Fitting a helical minibinder to a mixed surface on RelE

A site that mixes aromatic rings and methionines with polar side chains and open backbone poses a double problem: a binder must cover the oily groups without burying the polar ones unpaired. Here that site lies on the bacterial addiction module toxin RelE, and the binder is a 69-residue minibinder. Every structure and binding outcome described below is computed rather than measured.

Target sequence: MWTLKLSPSAEKFYESLTGKHKNQMAHGFDRLVQNPYIGKMLKGDLRGYWSYRVGVYRIIYVIRQTEIIVEVLRIQHRKEVYEKFRR

Starting binder: HLSKEERAAIRQEIKKLIGTVKSLGSKIDEILADPERANSEEGKKKVAKYQRAIAERVARVNELRALLQ

The predicted pose of the binder on its target:
């Protein structure tokens, strides 16, 4: 299993979730640490970032192969546009 | 109780496994960067094969790291 690391932004967003959405997100994290390649690699200027859909949200992350870490940079509503991300 | 030589061998094995994980990850990235390959049955099969190979090596790295604690 990979190690999960949440950015401060992603952690704050996750803490704000409740009920069904929080449970779905927790299961999403579990799936990513088992296999982070189940997401979609983003293209263009966002190449190197990955996205995984969890209900109405998406998880934006990077795969740090040397450390065997899945680093979640952001969790956002699925309809929001992608933004450049800090690494 | 592990000797210095045994610990060094374990660390060297972990390093080799991580190198292989990086290589397999690059192969997946290459396939997924090409939409035609990513959507093809051959491409999907290769991605799945590489994903399984990565998972096996990650599990082995975790086992070896536990021995060094």
């Amino acid at each position: 299993m990979w190690t999960l690391k949440l950015s401060p932004s992603a952690e704050k967003f996750y803490e704000s979730l409740t009920g069904k959405h929080k449970n779905q997100m927790a299961h999403g994290f579990d799936r990513l640490v088992q296999n982070p390649y189940i997401g979609k690699m983003l293209k263009g200027d966002l190449r190197g970032y990955w996205s995984y859909r969890v209900g109405v949200y998406r998880i934006i992350y990077v795969i740090r192969q040397t450390e065997i870490i899945v680093e979640v940079l952001r969790i956002q509503h699925r309809k929001e546009v992608y933004e450049k991300f800090r690494r | 109780h592990l000797s210095k030589e045994e610990r060094a061998a374990i660390r060297q094995e972990i390093k080799k496994l991580i190198g292989t994980v990086k290589s397999l990850g690059s192969k997946i990235d290459e396939i997924l960067a090409d939409p035609e390959r990513a959507n093809s049955e051959e491409g999907k099969k290769k991605v799945a094969k590489y994903q399984r190979a990565i998972a096996e090596r990650v599990a082995r790295v975790n086992e070896l790291r536990a021995l060094l604690q």

From the binder's first helix, I18, V21, I28, D29 and L32 rest against target T66, Q65, Y37, M41 and W50, respectively. From its third helix, Q51 and I54 meet target Y37, V58 covers target M1, W2 and I68, and V61 also reaches that isoleucine. Binder Q51 and N62 hydrogen-bond to the target backbone at Y37 and M1, respectively. Each step makes one or more swaps in the working design, the best one so far.

The likely effect of the first step, I18L+I28F+R65S, is that predicted binding gets much weaker. Before these swaps, I18 lies against target T66, I28 meets target Y37, and R65 grazes target T66 and E67. The variant cannot be placed reliably, so its contacts are unknown. A rigid phenyl ring may crowd the tyrosine, but any of the swaps could be responsible.

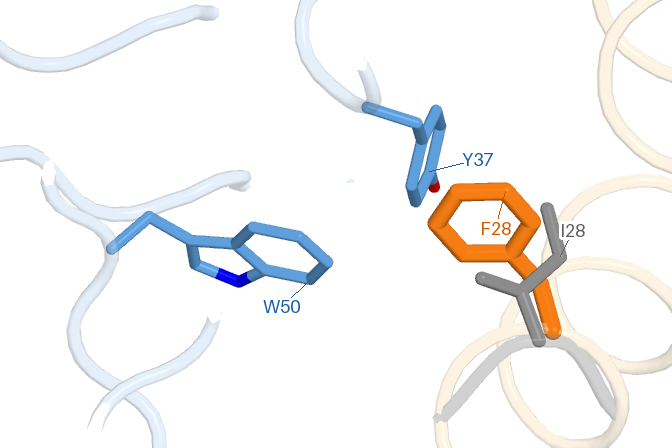
I28F is laid onto the earlier pose, with the old side chain gray, the new one orange, and target Y37 and W50 blue. These views use one predicted model apiece and draw its polar contacts as dashes; the text counts only contacts that most of the models share.

It seems from the prediction that I18L+D29Q+L32F binds less strongly than the working design. These swaps alter the first helix where it touches target T66, M41 and W50, and no dependable pose results. Losing the charge at binder position 29 or forcing a stiff ring against the tryptophan might each contribute.

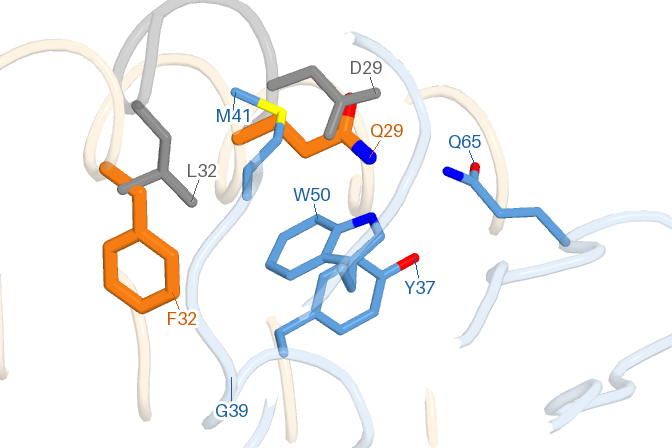
D29Q+L32F is shown with target Y37, G39, M41, W50 and Q65.

For K22I+L32M, computed affinity falls sharply relative to the working design. Binder K22 only brushes target Q65 and T66, while L32 leans on target W50. Isoleucine puts a branched hydrocarbon beside a polar loop, which may be a poor match, but the variant's placement is uncertain and this step does not separate the swaps.

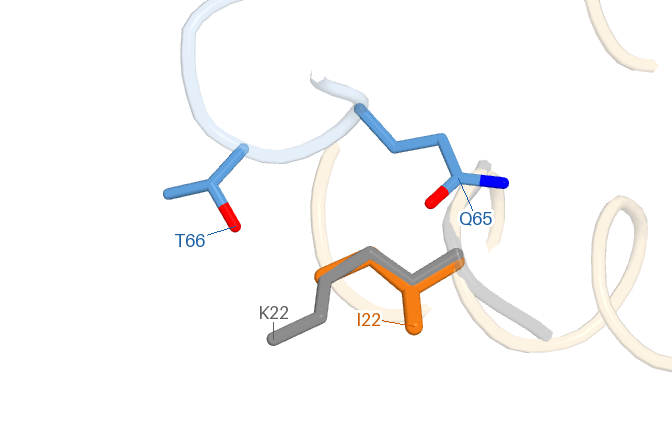
K22I is overlaid on the earlier pose beside target Q65 and T66.

V58P+N62H is predicted to be unfavorable for binding. It replaces both the valine covering target M1, W2 and I68 and the asparagine bonded to the M1 backbone, leaving no trustworthy pose. Proline lacks the amide hydrogen that sustains a helix and may distort the third one, while histidine may not reproduce the asparagine's hydrogen bond.

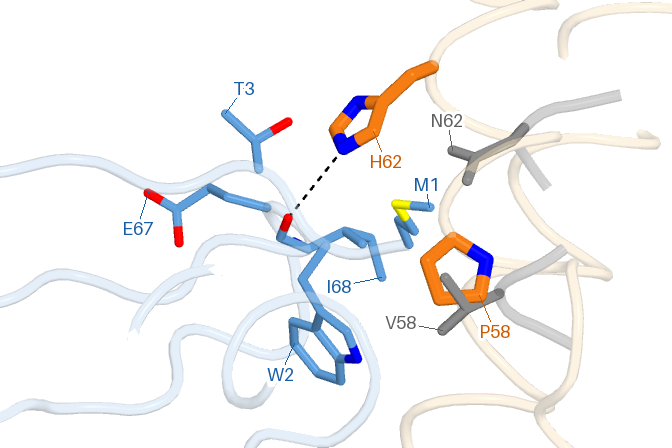
V58P+N62H appears with target M1, W2, T3, E67 and I68.

Variant V21D+Q51H has much lower modelled affinity than the working design, and its contacts cannot be assigned. Aspartate brings a charge to where valine lay against target Q65, and shielding a charge from water is costly. At binder position 51, histidine may also miss the bond that glutamine makes to the backbone of target Y37.

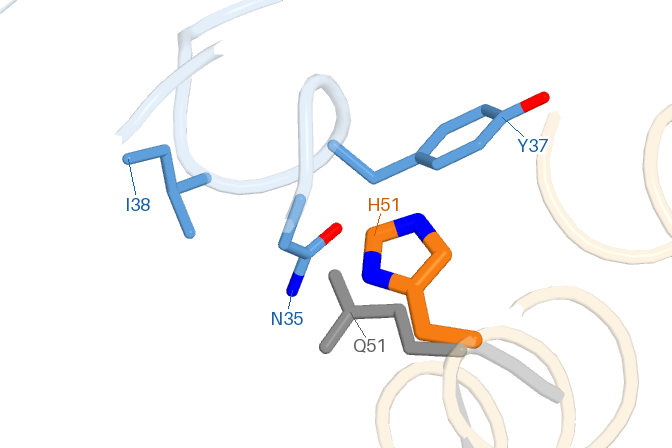
Q51H is superimposed on the earlier pose near target N35, Y37 and I38.

With V21Y+K22S+I28L, the binder is expected to bind far less tightly. The original residues face target Q65, T66 and Y37, and the new ones find no clear arrangement there. Tyrosine may be too large for the valine's space, and leucine's different branching could disturb the fit to target Y37.

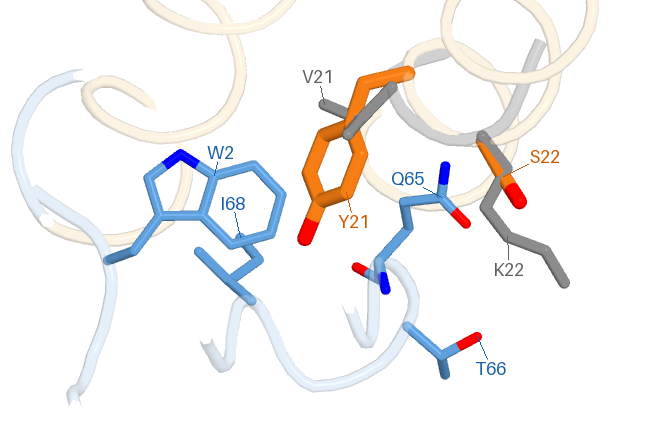
V21Y+K22S is laid onto the earlier pose with target W2, Q65, T66 and I68.

The likely effect of Q51Y+I54K+V58I is weaker predicted binding. Both third-helix partners of target Y37 change, one to a bulky ring and one to a charged chain, while the residue over target M1, W2 and I68 grows. Crowding or buried charge could explain the loss, though there is no reliable pose to confirm either.

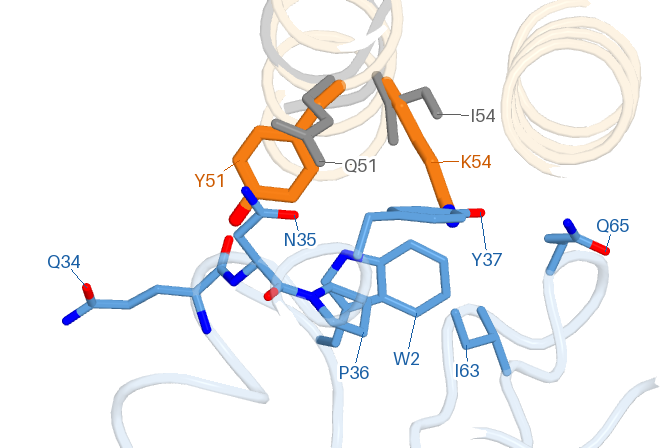
Q51Y+I54K is overlaid on the earlier pose among target residues including W2, N35, P36 and Y37.

K22G+V58K seems, as modelled, to bind less strongly than the working design, which is still the starting sequence. The new contacts are unresolved. Lysine at binder position 58 would bring charge to the nonpolar cluster of target M1, W2 and I68, and glycine may loosen the first helix near target Q65.

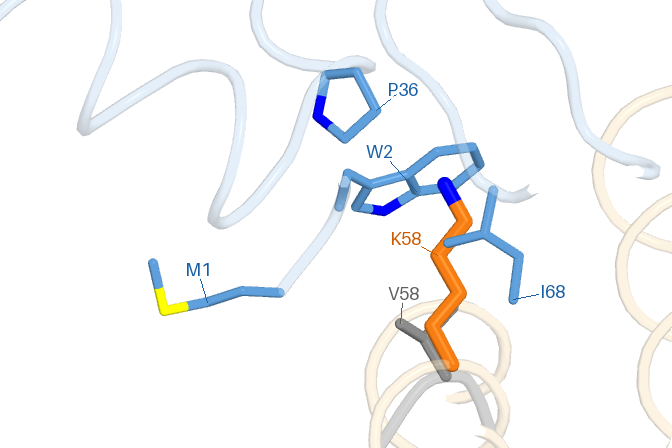
V58K is set on the earlier pose beside target M1, W2, P36 and I68.

For L32M alone, predicted affinity rises greatly, and the variant becomes the working design. Methionine meets target W50 as leucine did, but its flexible chain and polarizable sulfur may fit the indole ring better. Elsewhere, binder P35 gains contact with target K43, and binder Q51 leaves target Y37 and now bonds to target N35. Since L32M helps by itself, the earlier loss with K22I+L32M points to K22I, alone or in combination.

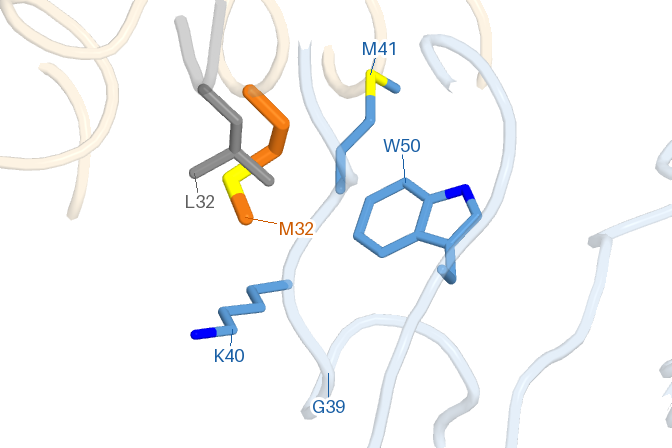
L32M is shown with target G39, K40, M41 and W50.

I54V+N62S is predicted to be strongly unfavorable for binding. Both swaps shorten a third-helix side chain. Where I54 pressed against target Y37, valine merely grazes target W2, and where N62 bonded to the backbone of target M1, serine hardly reaches that residue. The chemical classes are preserved, which suggests that reach matters at one or both positions.

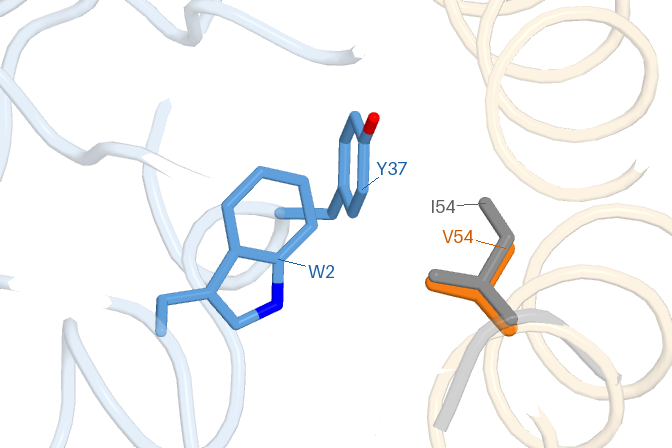
I54V appears with target W2 and Y37.

Variant I18L+G25W+D29Y has far lower computed affinity than the working design and no settled pose. Binder G25 sits close to target Y37 and Q65, probably with little room for tryptophan. Replacing D29 also removes a carboxylate that now lies against target M41 and bonds to target Q65. I18L again accompanies a loss, but has not been tested alone.

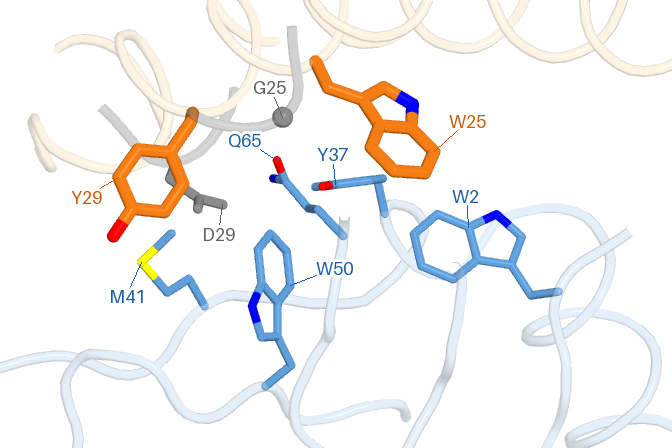
G25W+D29Y is shown with target W2, Y37, M41, W50 and Q65.

With L24N+D29E+Q51M, the binder is expected to bind more tightly, and all three swaps are carried forward. The longer E29 gives up the bond to target Q65 but spans target M41 and W50. M51 loses the hydrogen bond to target N35 while touching both that residue and target Y37. Binder position 24 makes no lasting target contact before or after. Meanwhile binder V21 gains target W2, binder K22 settles against target Q65, and binder P35 loses target K43. Broader packing plausibly outweighs the lost bonds, though no single swap can be credited.

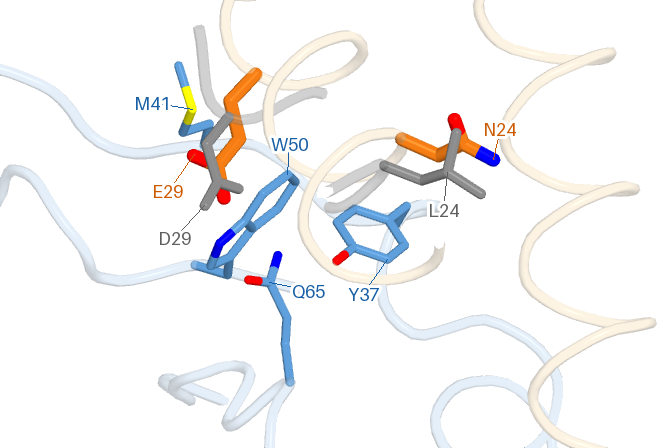
L24N+D29E appears with target Y37, M41, W50 and Q65.

The likely effect of I18D+A33I+R65Q is that modelled binding gets much weaker, with no credible pose. Aspartate replaces the hydrocarbon lying on target T66 with a charge, and isoleucine adds bulk where A33 skims target M41 and K43. Either might be costly, as might removing the arginine near the acidic target E67.

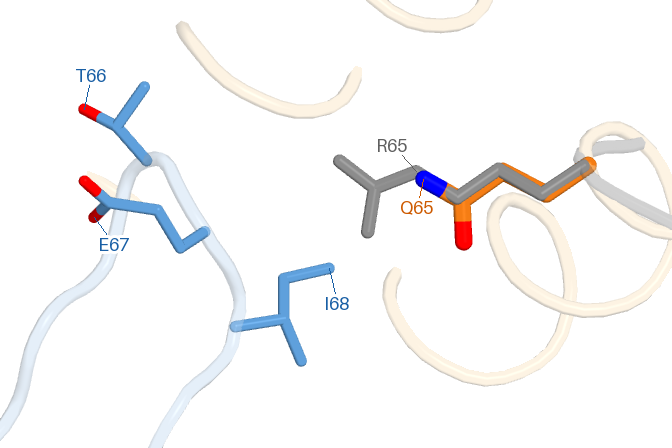
R65Q is laid onto the earlier pose near target T66, E67 and I68.

L17P+S26A is predicted to be favorable for binding and joins the working design. Binder position 17 stays without a steady target contact, and position 26 still only brushes target Q65. Elsewhere, binder V21 gains target Q65 and I68, while binder V61 loses the latter. Alanine favors helices and proline can bend them, so the first helix may have shifted, but the swapped residues' own contacts do not explain the gain.

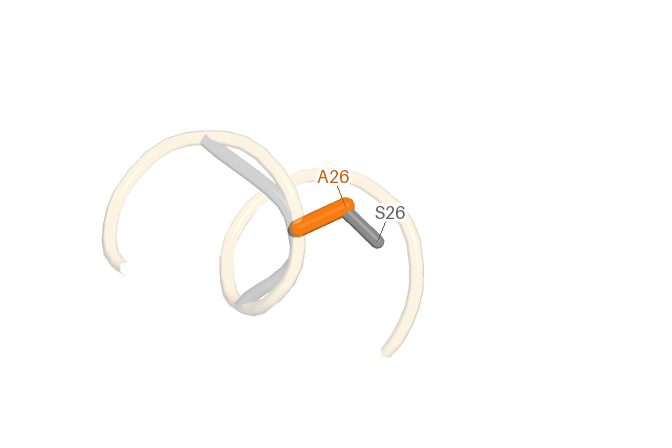
S26A is shown with no target residue near enough to be drawn.

Variant I18P+N62E+R65E has much lower predicted affinity than the working design and cannot be positioned with confidence. Binder N62 and R65 now bond to the target backbone at M1 and E67, respectively. Charged glutamate cannot act as a hydrogen-bond donor and may be repelled by target E67, while a second consecutive proline could disrupt the binder helix facing target T66.

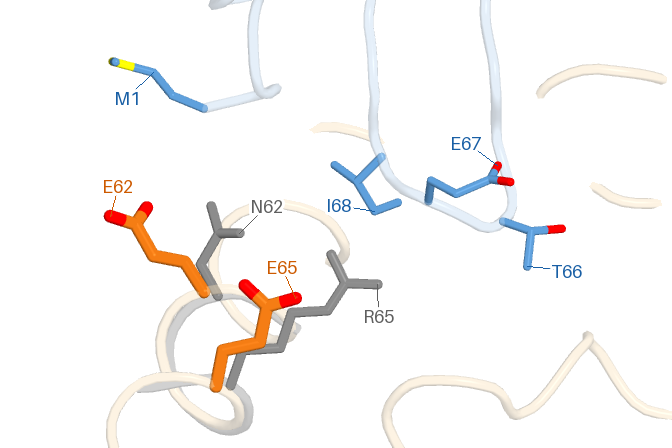
N62E+R65E is superimposed on the earlier pose with target M1, T66, E67 and I68.

With A33V+V58L, the binder is expected to bind far less tightly. Both swaps enlarge a nonpolar side chain, one at the edge of target M41 and the other over target M1, W2 and I68. The new arrangement is uncertain, but space may be tight at either position.

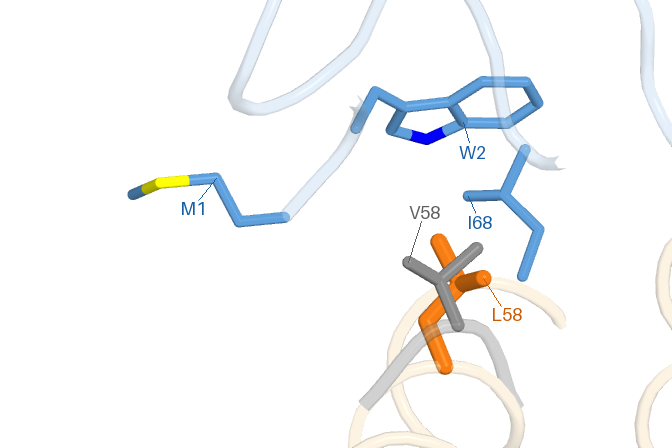
V58L appears with target M1, W2 and I68.

The best design overall carries L17P+L24N+S26A+D29E+L32M+Q51M. Its interface is modelled with confidence, and it is predicted to bind far more strongly than the start.

Final binder: HLSKEERAAIRQEIKKPIGTVKSNGAKIEEIMADPERANSEEGKKKVAKYMRAIAERVARVNELRALLQ

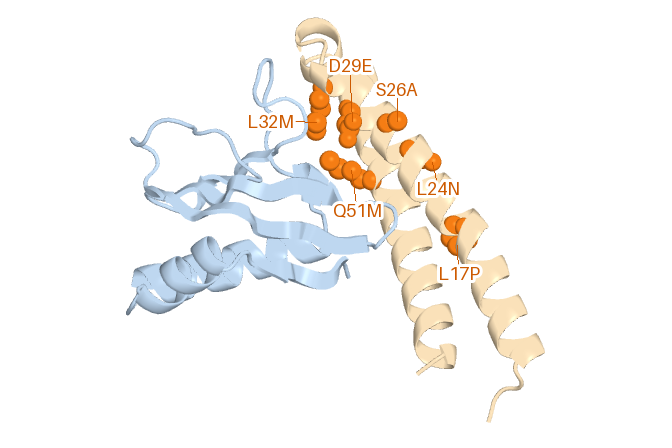
The final complex shows the target in pale blue, the binder in pale orange, and the side chains that differ from the start as orange spheres.

On this target, the predictions favor long, flexible side chains against the aromatic rings. The clearest case is binder M32 on target W50, the only swap tested alone. Binder E29 across target M41 and W50, and binder M51 across target N35 and Y37, are supported as part of a group. Branched nonpolar binder residues supply much of the remaining interface: I28 and I54 on target Y37, I18 on target T66, and V21 and V58 around target W2 and I68. At the polar margins, the favored design keeps K22 beside target Q65, with N62 and R65 bonded to the target backbone.

The predictions disfavor variants that put aromatic bulk along the first helix's contact face, add charge at binder positions 18, 21, 54 or 58, replace V58 even with a close relative, or shorten I54 and N62 together. Because these cautions come from combined swaps, they apply more firmly to the combinations than to any one residue.